Single and paired replacements in a minibinder against a DUF6378 domain-containing protein

The target was a DUF6378 domain-containing protein, with this sequence: MKYKYLKGSADYFNGHEDAVLAVKSATSGKIHYLSADYAGRDKDIEKAGDIVIAHREPVTDDDLNWRIISTEALITERGSRYGKFKDGAEIMRSLKRVMHDAEGWNNLTASQKEALDMIQHKIGRILNGDPTYDDSWKDIAGYATLIVNELNEEVR

The starting binder had this sequence: SNLSDEEAWDAFDAAMDVLHEMVMSGELTQEQKQEAVDYMYELADAGALGVFNAPREVVRERLRELFGL

Predicted structure:
């Protein structure tokens, strides 16, 4: 069973395969576990004054069938704006276009194309974020190193 | 979905990492990855990147289903 974790550590559910809630009793201080399909559950917790300390839900078929969501998400989510992300995405799309339009692009191997695409993505992240944050720079070096290693192996 | 800009970048980056792994394993071609990335930009334009704010295994299954895998 796959779960999405909404509150608290997954470790709370070790040994409790069917539980979706871990609840601390206001009276005893003990943790007890509740399943998802019990009517009146939320009222019982509220009446007792108990505290939910961990919450998970099963991954649904809708979570796995995201294509069904995408058209409706496009219709219903259009009010949300990622202003800074949108600006960064425009930079990434522009860099990608220039790179893929170069005549030399068609001479690259699949691994070389992939490495350059990931490097281009990281360049966009640097330009839209804090350039002193070094994870993007480390990733660029990693992708370039993969190609150097491939070329060295071809020499044999 | 009402992700912050930072959460939107984290969701986009997570999906990009999974796509990269799928290309390197041979599960996707580079061209199929480009198709998926174009779709991810459409989701971003609609504010719908929340579909990738999920555990890595769920993101991978979603991307697999896009290509009938």

Every structure described here, and every gain, loss or lack of change in binding, is a computed estimate and not a measurement.

The first variant carried V59I in helix 4 of the binder, where the valine had no steady contact with the target. The replacement was predicted to be harmless. Isoleucine made no steady contact either, so its extra methyl group probably had nothing to act on. The starting design remained the incumbent, the best so far and the basis for the next variant.

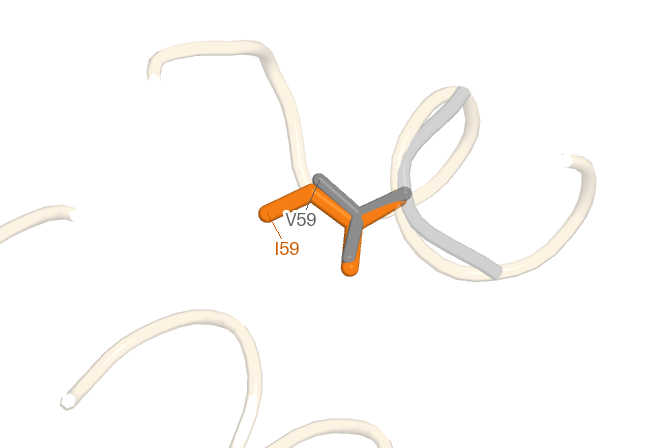
V59I, with no target residue near enough to draw; close-ups show old side chains in gray, new ones in orange and target residues in blue. In every panel, a dashed line is a polar contact in that particular model; the text counts only contacts that most of the models share.

In binder helix 2, A44G removed a methyl group that rested on target F85. Predicted affinity increased, and this variant became the incumbent. Glycine only grazed target Y82 and F85. Elsewhere, binder D10 gained a salt bridge to target R125 and binder W9 reached target A89, while binder A8 lost F85 and binder L49 stopped packing on Y82. Glycine usually costs helix stability, but the room it freed may have let helix 1 settle more favorably.

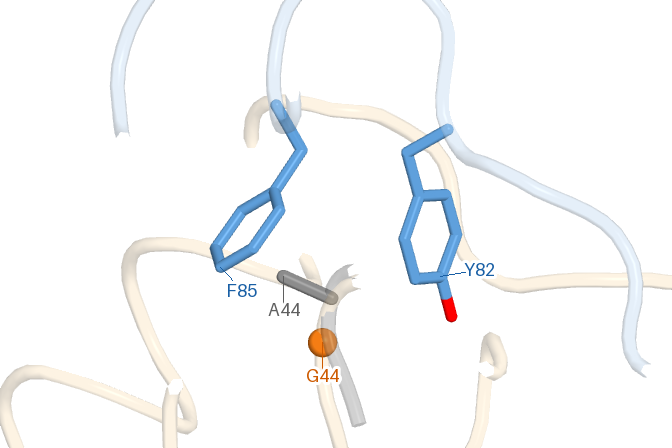
A44G beside target Y82 and F85.

K33N replaced a helix 2 lysine that both packed against target E114 and formed a salt bridge with it. The variant was a poorer predicted binder. Asparagine hydrogen-bonded to E114 but did not pack on it, and the pose shifted, with binder D10 losing its salt bridge to target R125 and binder H20 leaving target M118. The short amide was probably unable to cover E114 as lysine had.

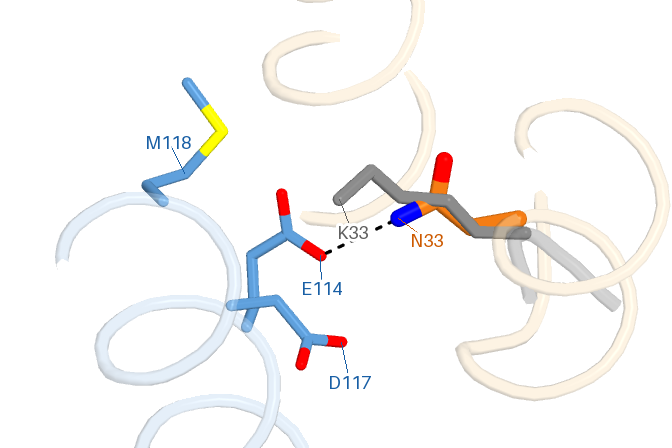
K33N with target E114, D117 and M118.

Near the binder's N-terminus, L3I and D5E were made together. L3 had packed on target Y82 and made a backbone hydrogen bond to it, while D5 had packed on target K84 and hydrogen-bonded to its backbone. The pair was predicted to be neutral and was not kept. Isoleucine preserved the Y82 contacts, and glutamate kept the packing without the hydrogen bond. Similar side chains apparently served equally well here.

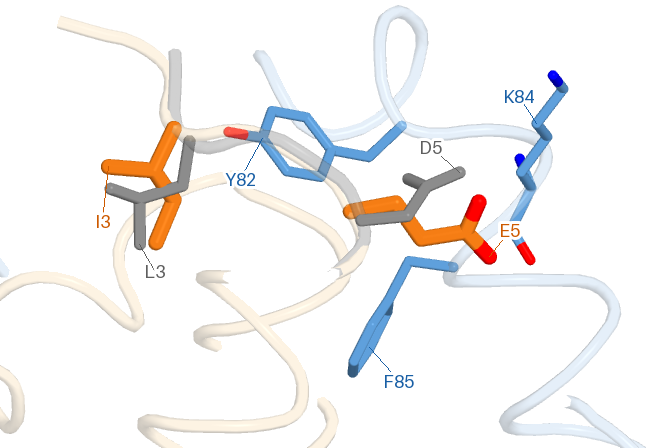
L3I and D5E near target Y82, K84 and F85, with the old binder laid onto the new pose.

L49V shortened a helix 3 leucine that lay against target F85. Predicted affinity stayed about the same, and leucine was retained. Valine had no steady target contact, and the pose shifted, which suggests that the binder could do without this particular contact with F85.

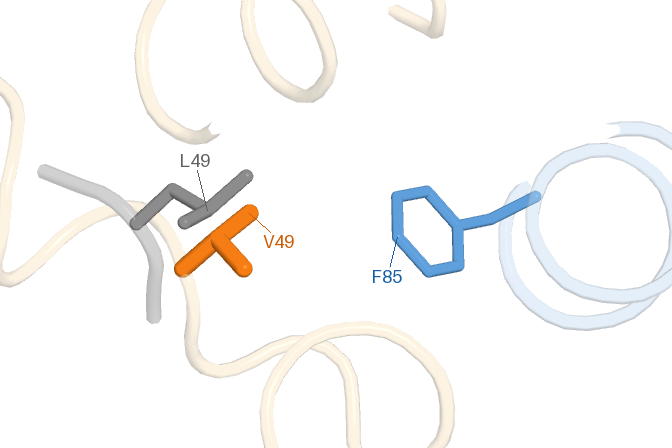
L49V beside target F85.

In binder helix 1, F12Y added a hydroxyl to a ring that packed on target F85 and H121. Predicted affinity was much lower. Tyrosine kept those partners and also reached target M92, while binder W9 lost target A89 and binder D10 lost its salt bridge to target R125. The hydroxyl may have crowded a largely nonpolar site, where it would give up water without finding a hydrogen-bond partner.

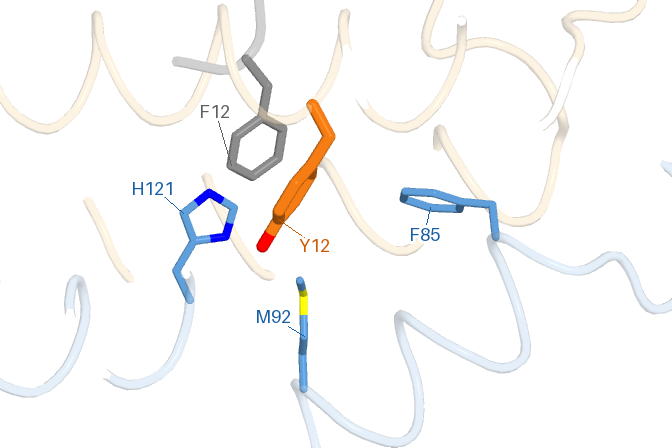
F12Y among target F85, M92 and H121.

R62Y replaced a helix 4 arginine that packed on target W66 and hydrogen-bonded to the backbone of target D63. This was predicted to be harmless, and the incumbent stood. In a shifted pose, tyrosine lay against target K2 and L64. Binder A8 regained target F85, while binder D10 and D13 lost contacts with target R125, so gains and losses may have offset one another.

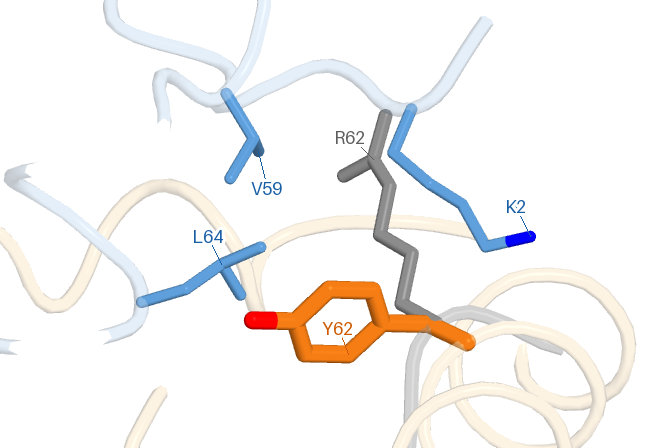
R62Y with target K2, V59 and L64, the old binder laid onto the new pose.

The next variant combined Q30Y in binder helix 2 with E65S in helix 4. Q30 had packed on target K113 and E114 and hydrogen-bonded to E114 and D117, while E65 had packed on target W66. Together the replacements were predicted to be beneficial, and both entered the incumbent. Y30 lay across K113, E114 and D117, keeping a hydrogen bond to D117, and S65 hydrogen-bonded to W66. A tyrosine can cover the nonpolar stems of charged residues while bonding through its hydroxyl, which may have helped, but the gain could not be assigned to either replacement alone.

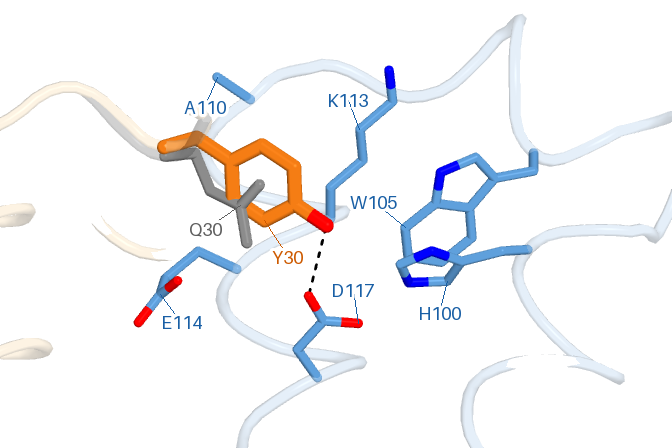
Q30Y near target K113, E114 and D117, with the old binder laid onto the new pose.

K33H returned to the binder lysine that packed on target E114 and paired with its charge. Predicted affinity was essentially unchanged, so lysine stayed. Histidine packed on E114 without a salt bridge. Binder Y30 gained target A110, and binder Q34 lost its hydrogen bonds to target K96 and D117. Taken with the earlier asparagine, this suggests that covering E114 mattered more than neutralizing it, although the two were tested on different incumbents.

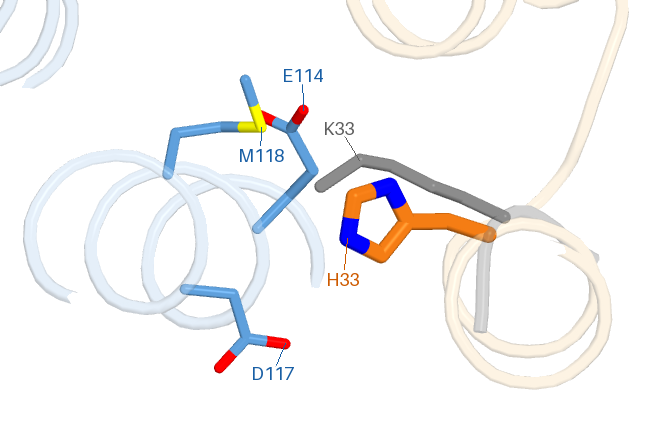
K33H with target E114, D117 and M118.

W9D put a small acid in place of a helix 1 tryptophan spread over target F85, G88, A89, M92 and R125. The variant was a better predicted binder and became the incumbent. Aspartate made only glancing contact with F85 and R125, but binder D13 gained a salt bridge to target K122. Extra negative charge may have suited the basic patch around K122 and R125, or removing the bulky ring may have let the helix sit better. The tryptophan's broad contact had not made it necessary.

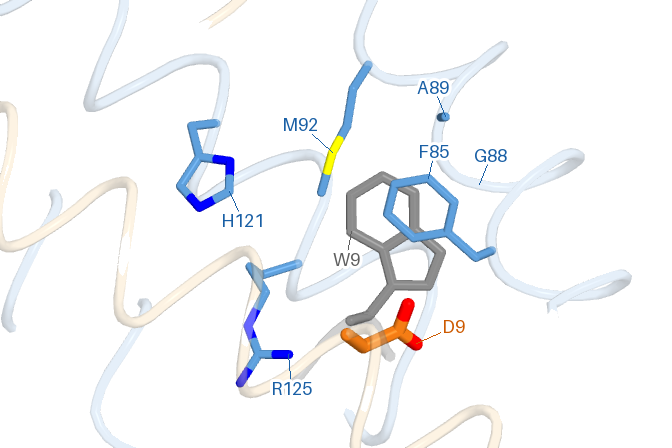
W9D near target F85, G88, A89, M92, H121 and R125.

Y39R exchanged a helix 2 tyrosine that packed on target W66 for arginine. The effect was predicted to be neutral, and tyrosine was kept. Arginine found no steady partner, the pose moved, and binder S65 lost its hydrogen bond to W66. The contacts did not explain why these losses cost so little.

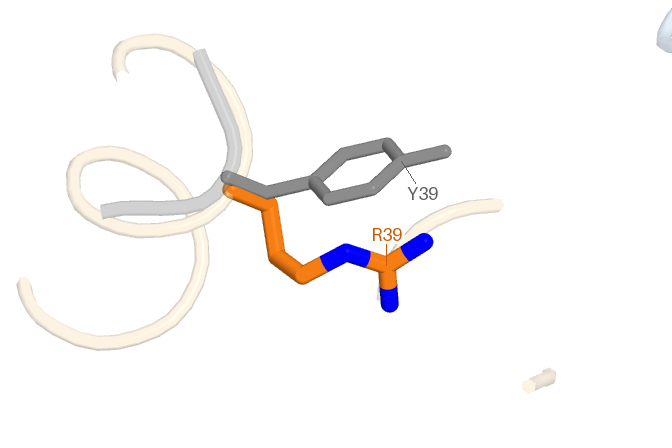
Y39R, with the old binder laid onto the new pose and no target residue near enough to draw.

D13Q and H20W changed binder helix 1 together. D13 had formed salt bridges with target K122 and R125 and a hydrogen bond with H121. H20 had hydrogen-bonded to target E114 and packed on E114, M118 and Y143. Predicted affinity decreased. Glutamine kept the H121 bond but lost the salt bridges, while tryptophan extended the packing to target L146 but lost the E114 bond. The lost polar interactions probably outweighed the added surface, though either replacement could have been responsible.

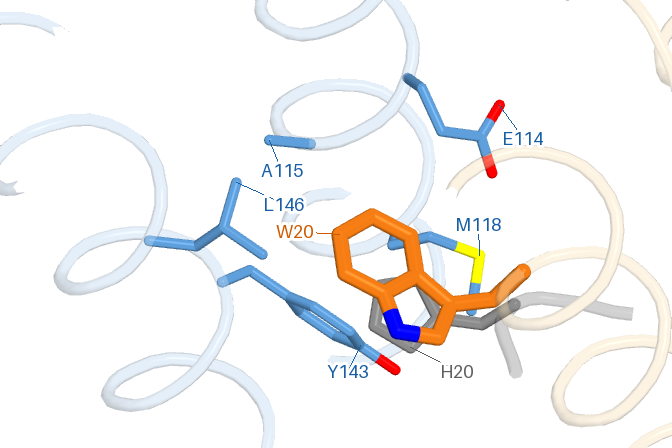
H20W among target E114, A115, M118, Y143 and L146.

L63F enlarged a leucine in binder helix 4 that had no steady target contact. It was predicted to be harmless and was not carried forward. Phenylalanine also failed to engage the target, the likely reason that little changed.

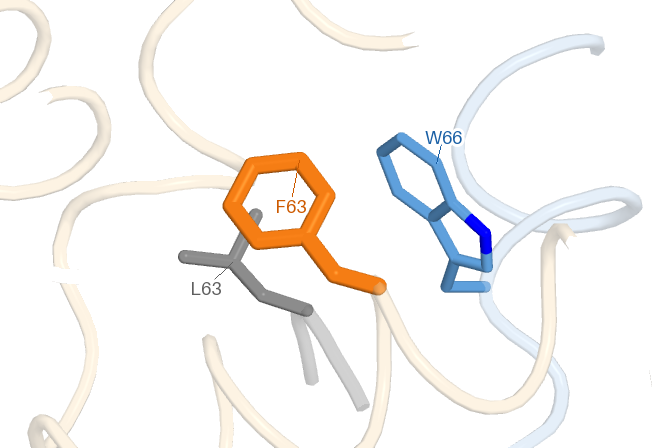
L63F near target W66.

Also in helix 4, E57W replaced a glutamate that rested on Y5, in a strand near the target's N-terminus. Predicted affinity held level, leaving the incumbent in place. Tryptophan packed on target K4 and L6 instead, and binder L43 lost target L74. The larger side chain seems merely to have traded one set of contacts for another.

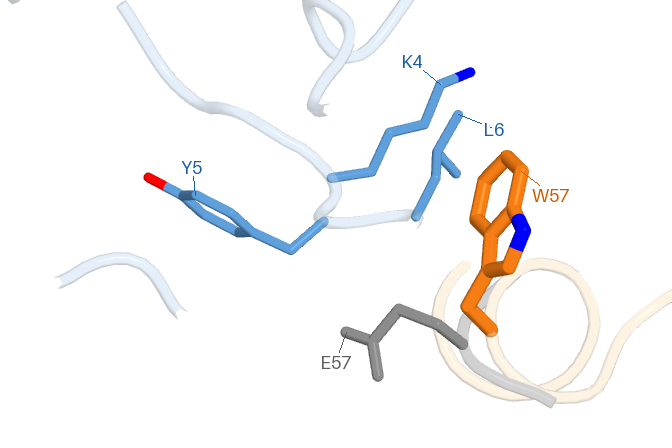
E57W beside target K4, Y5 and L6.

F12L was paired with E61S. Binder F12 had packed on target F85 and H121, and binder E61, in helix 4, on target K4. The variant was neither a better nor a poorer predicted binder and was set aside. Leucine kept the phenylalanine's partners, while serine had no steady contact. Unless the two effects cancelled, position 12 did not need an aromatic ring, consistent with the hydroxyl having been tyrosine's problem.

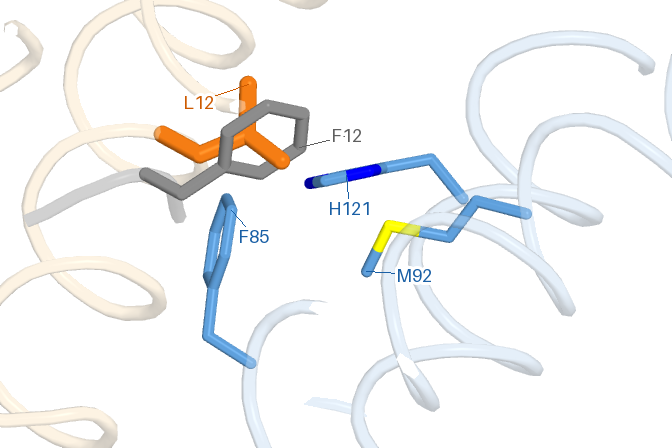
F12L among target F85, M92 and H121.

L66F altered the helix 4 leucine that packed on target W66 and R67. The replacement was predicted to be neutral and was not adopted. Phenylalanine touched the same residues, while binder V51 lost its contact with target W66. This surface apparently accepted either hydrophobic side chain without rewarding the larger one.

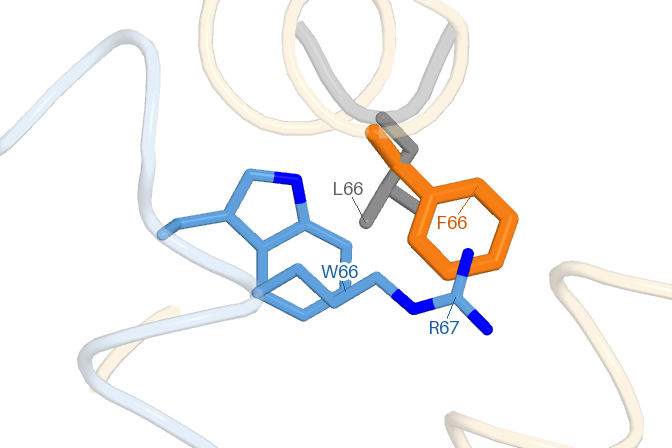
L66F against target W66 and R67.

Y30Q restored the original glutamine and came together with L49A. Binder Y30 had covered target K113, E114 and D117 and hydrogen-bonded to D117, while binder L49 had packed on target F85. The combination was predicted to be very harmful. Glutamine now only brushed target A110 and K113, and alanine scarcely reached target Y82. Binder Q34 and S65 also lost hydrogen bonds to target D117 and W66, respectively. The earlier tolerance of L49V points toward the loss of tyrosine, but alanine is smaller than valine and the incumbent had changed, so the cause remained uncertain.

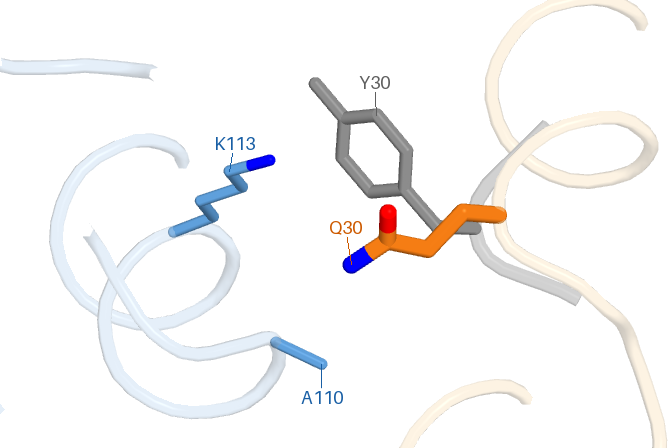
Y30Q near target A110 and K113, with the old binder laid onto the new pose.

At the end of binder helix 2, A46P replaced an alanine that sat against target L74. Predicted affinity decreased sharply. The pose shifted and proline packed on target F85 instead. Binder D45 lost its salt bridge to target R93, binder L49 left F85, and binder Y39 left target W66. Proline lacks the backbone NH that helical hydrogen bonding uses, and its ring may have distorted this turn or fitted poorly beside L74.

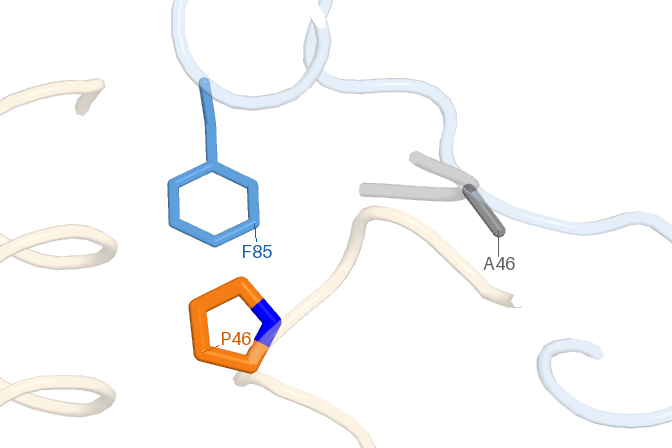
A46P with target F85, the old binder laid onto the new pose.

A46E put glutamate in place of the same alanine facing target L74. This was predicted to be strongly deleterious. In a shifted pose, glutamate lay against target E77, bringing like charges together, and the binder's D45 and L49 again lost target R93 and F85. Repulsion probably contributed, but the similar result with proline suggests that the site also favored a small side chain.

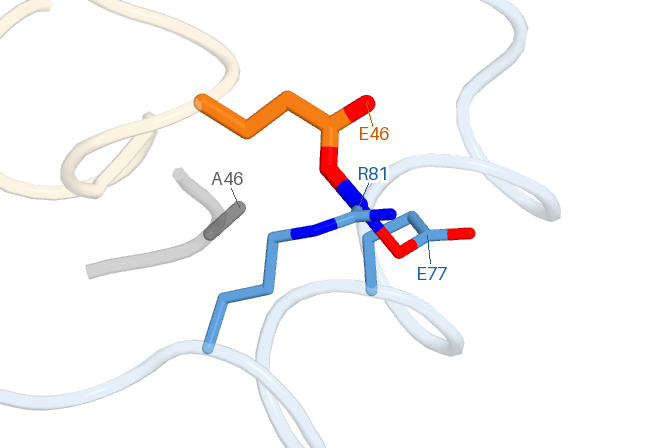
A46E with target E77 and R81, the old binder laid onto the new pose.

The best design overall was the incumbent established by W9D, which also carried A44G, Q30Y and E65S. It was a far better predicted binder than the starting design, and its interface was modelled with confidence.

Its sequence was: SNLSDEEADDAFDAAMDVLHEMVMSGELTYEQKQEAVDYMYELGDAGALGVFNAPREVVRERLRSLFGL

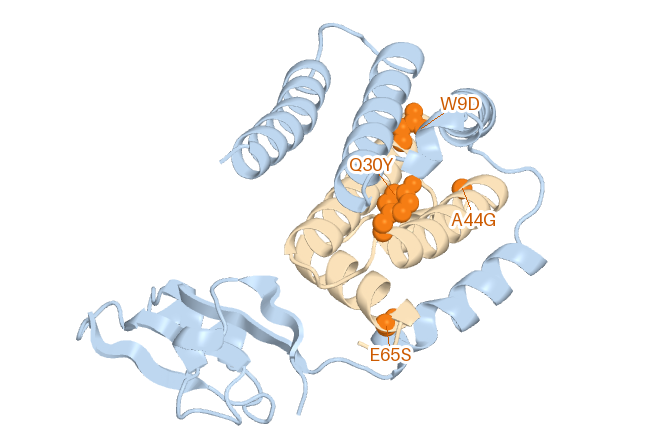
The final complex, with the target in pale blue, the binder in pale orange and side chains that differ from the start as orange spheres.

For this target, the predictions favored a binder whose helix 1 placed a nonpolar side chain, phenylalanine or probably leucine, at position 12 against target F85 and H121, with acids facing target K122 and R125. Binder D10, D13 and D17 formed those salt bridges, and aspartate was preferred to tryptophan at position 9. Around target E114 and D117, the favored arrangement had tyrosine at binder position 30, lysine or histidine at 33, and histidine at 20, although the evidence for positions 13, 20 and 30 came only from paired replacements. Near target F85 and L74, small residues were favored: glycine at binder position 44 and alanine at 46, next to the salt bridge from binder D45 to target R93.

The binder's contacts with target W66 and the N-terminal strand tolerated varied side chains, and serine at position 65 was favored only in company with Y30. The predictions argued against tyrosine at 12, asparagine at 33, proline or glutamate at 46, and the pairs D13Q with H20W and Y30Q with L49A. Enlarging binder residues 59 and 63, which did not engage the target, brought no predicted benefit.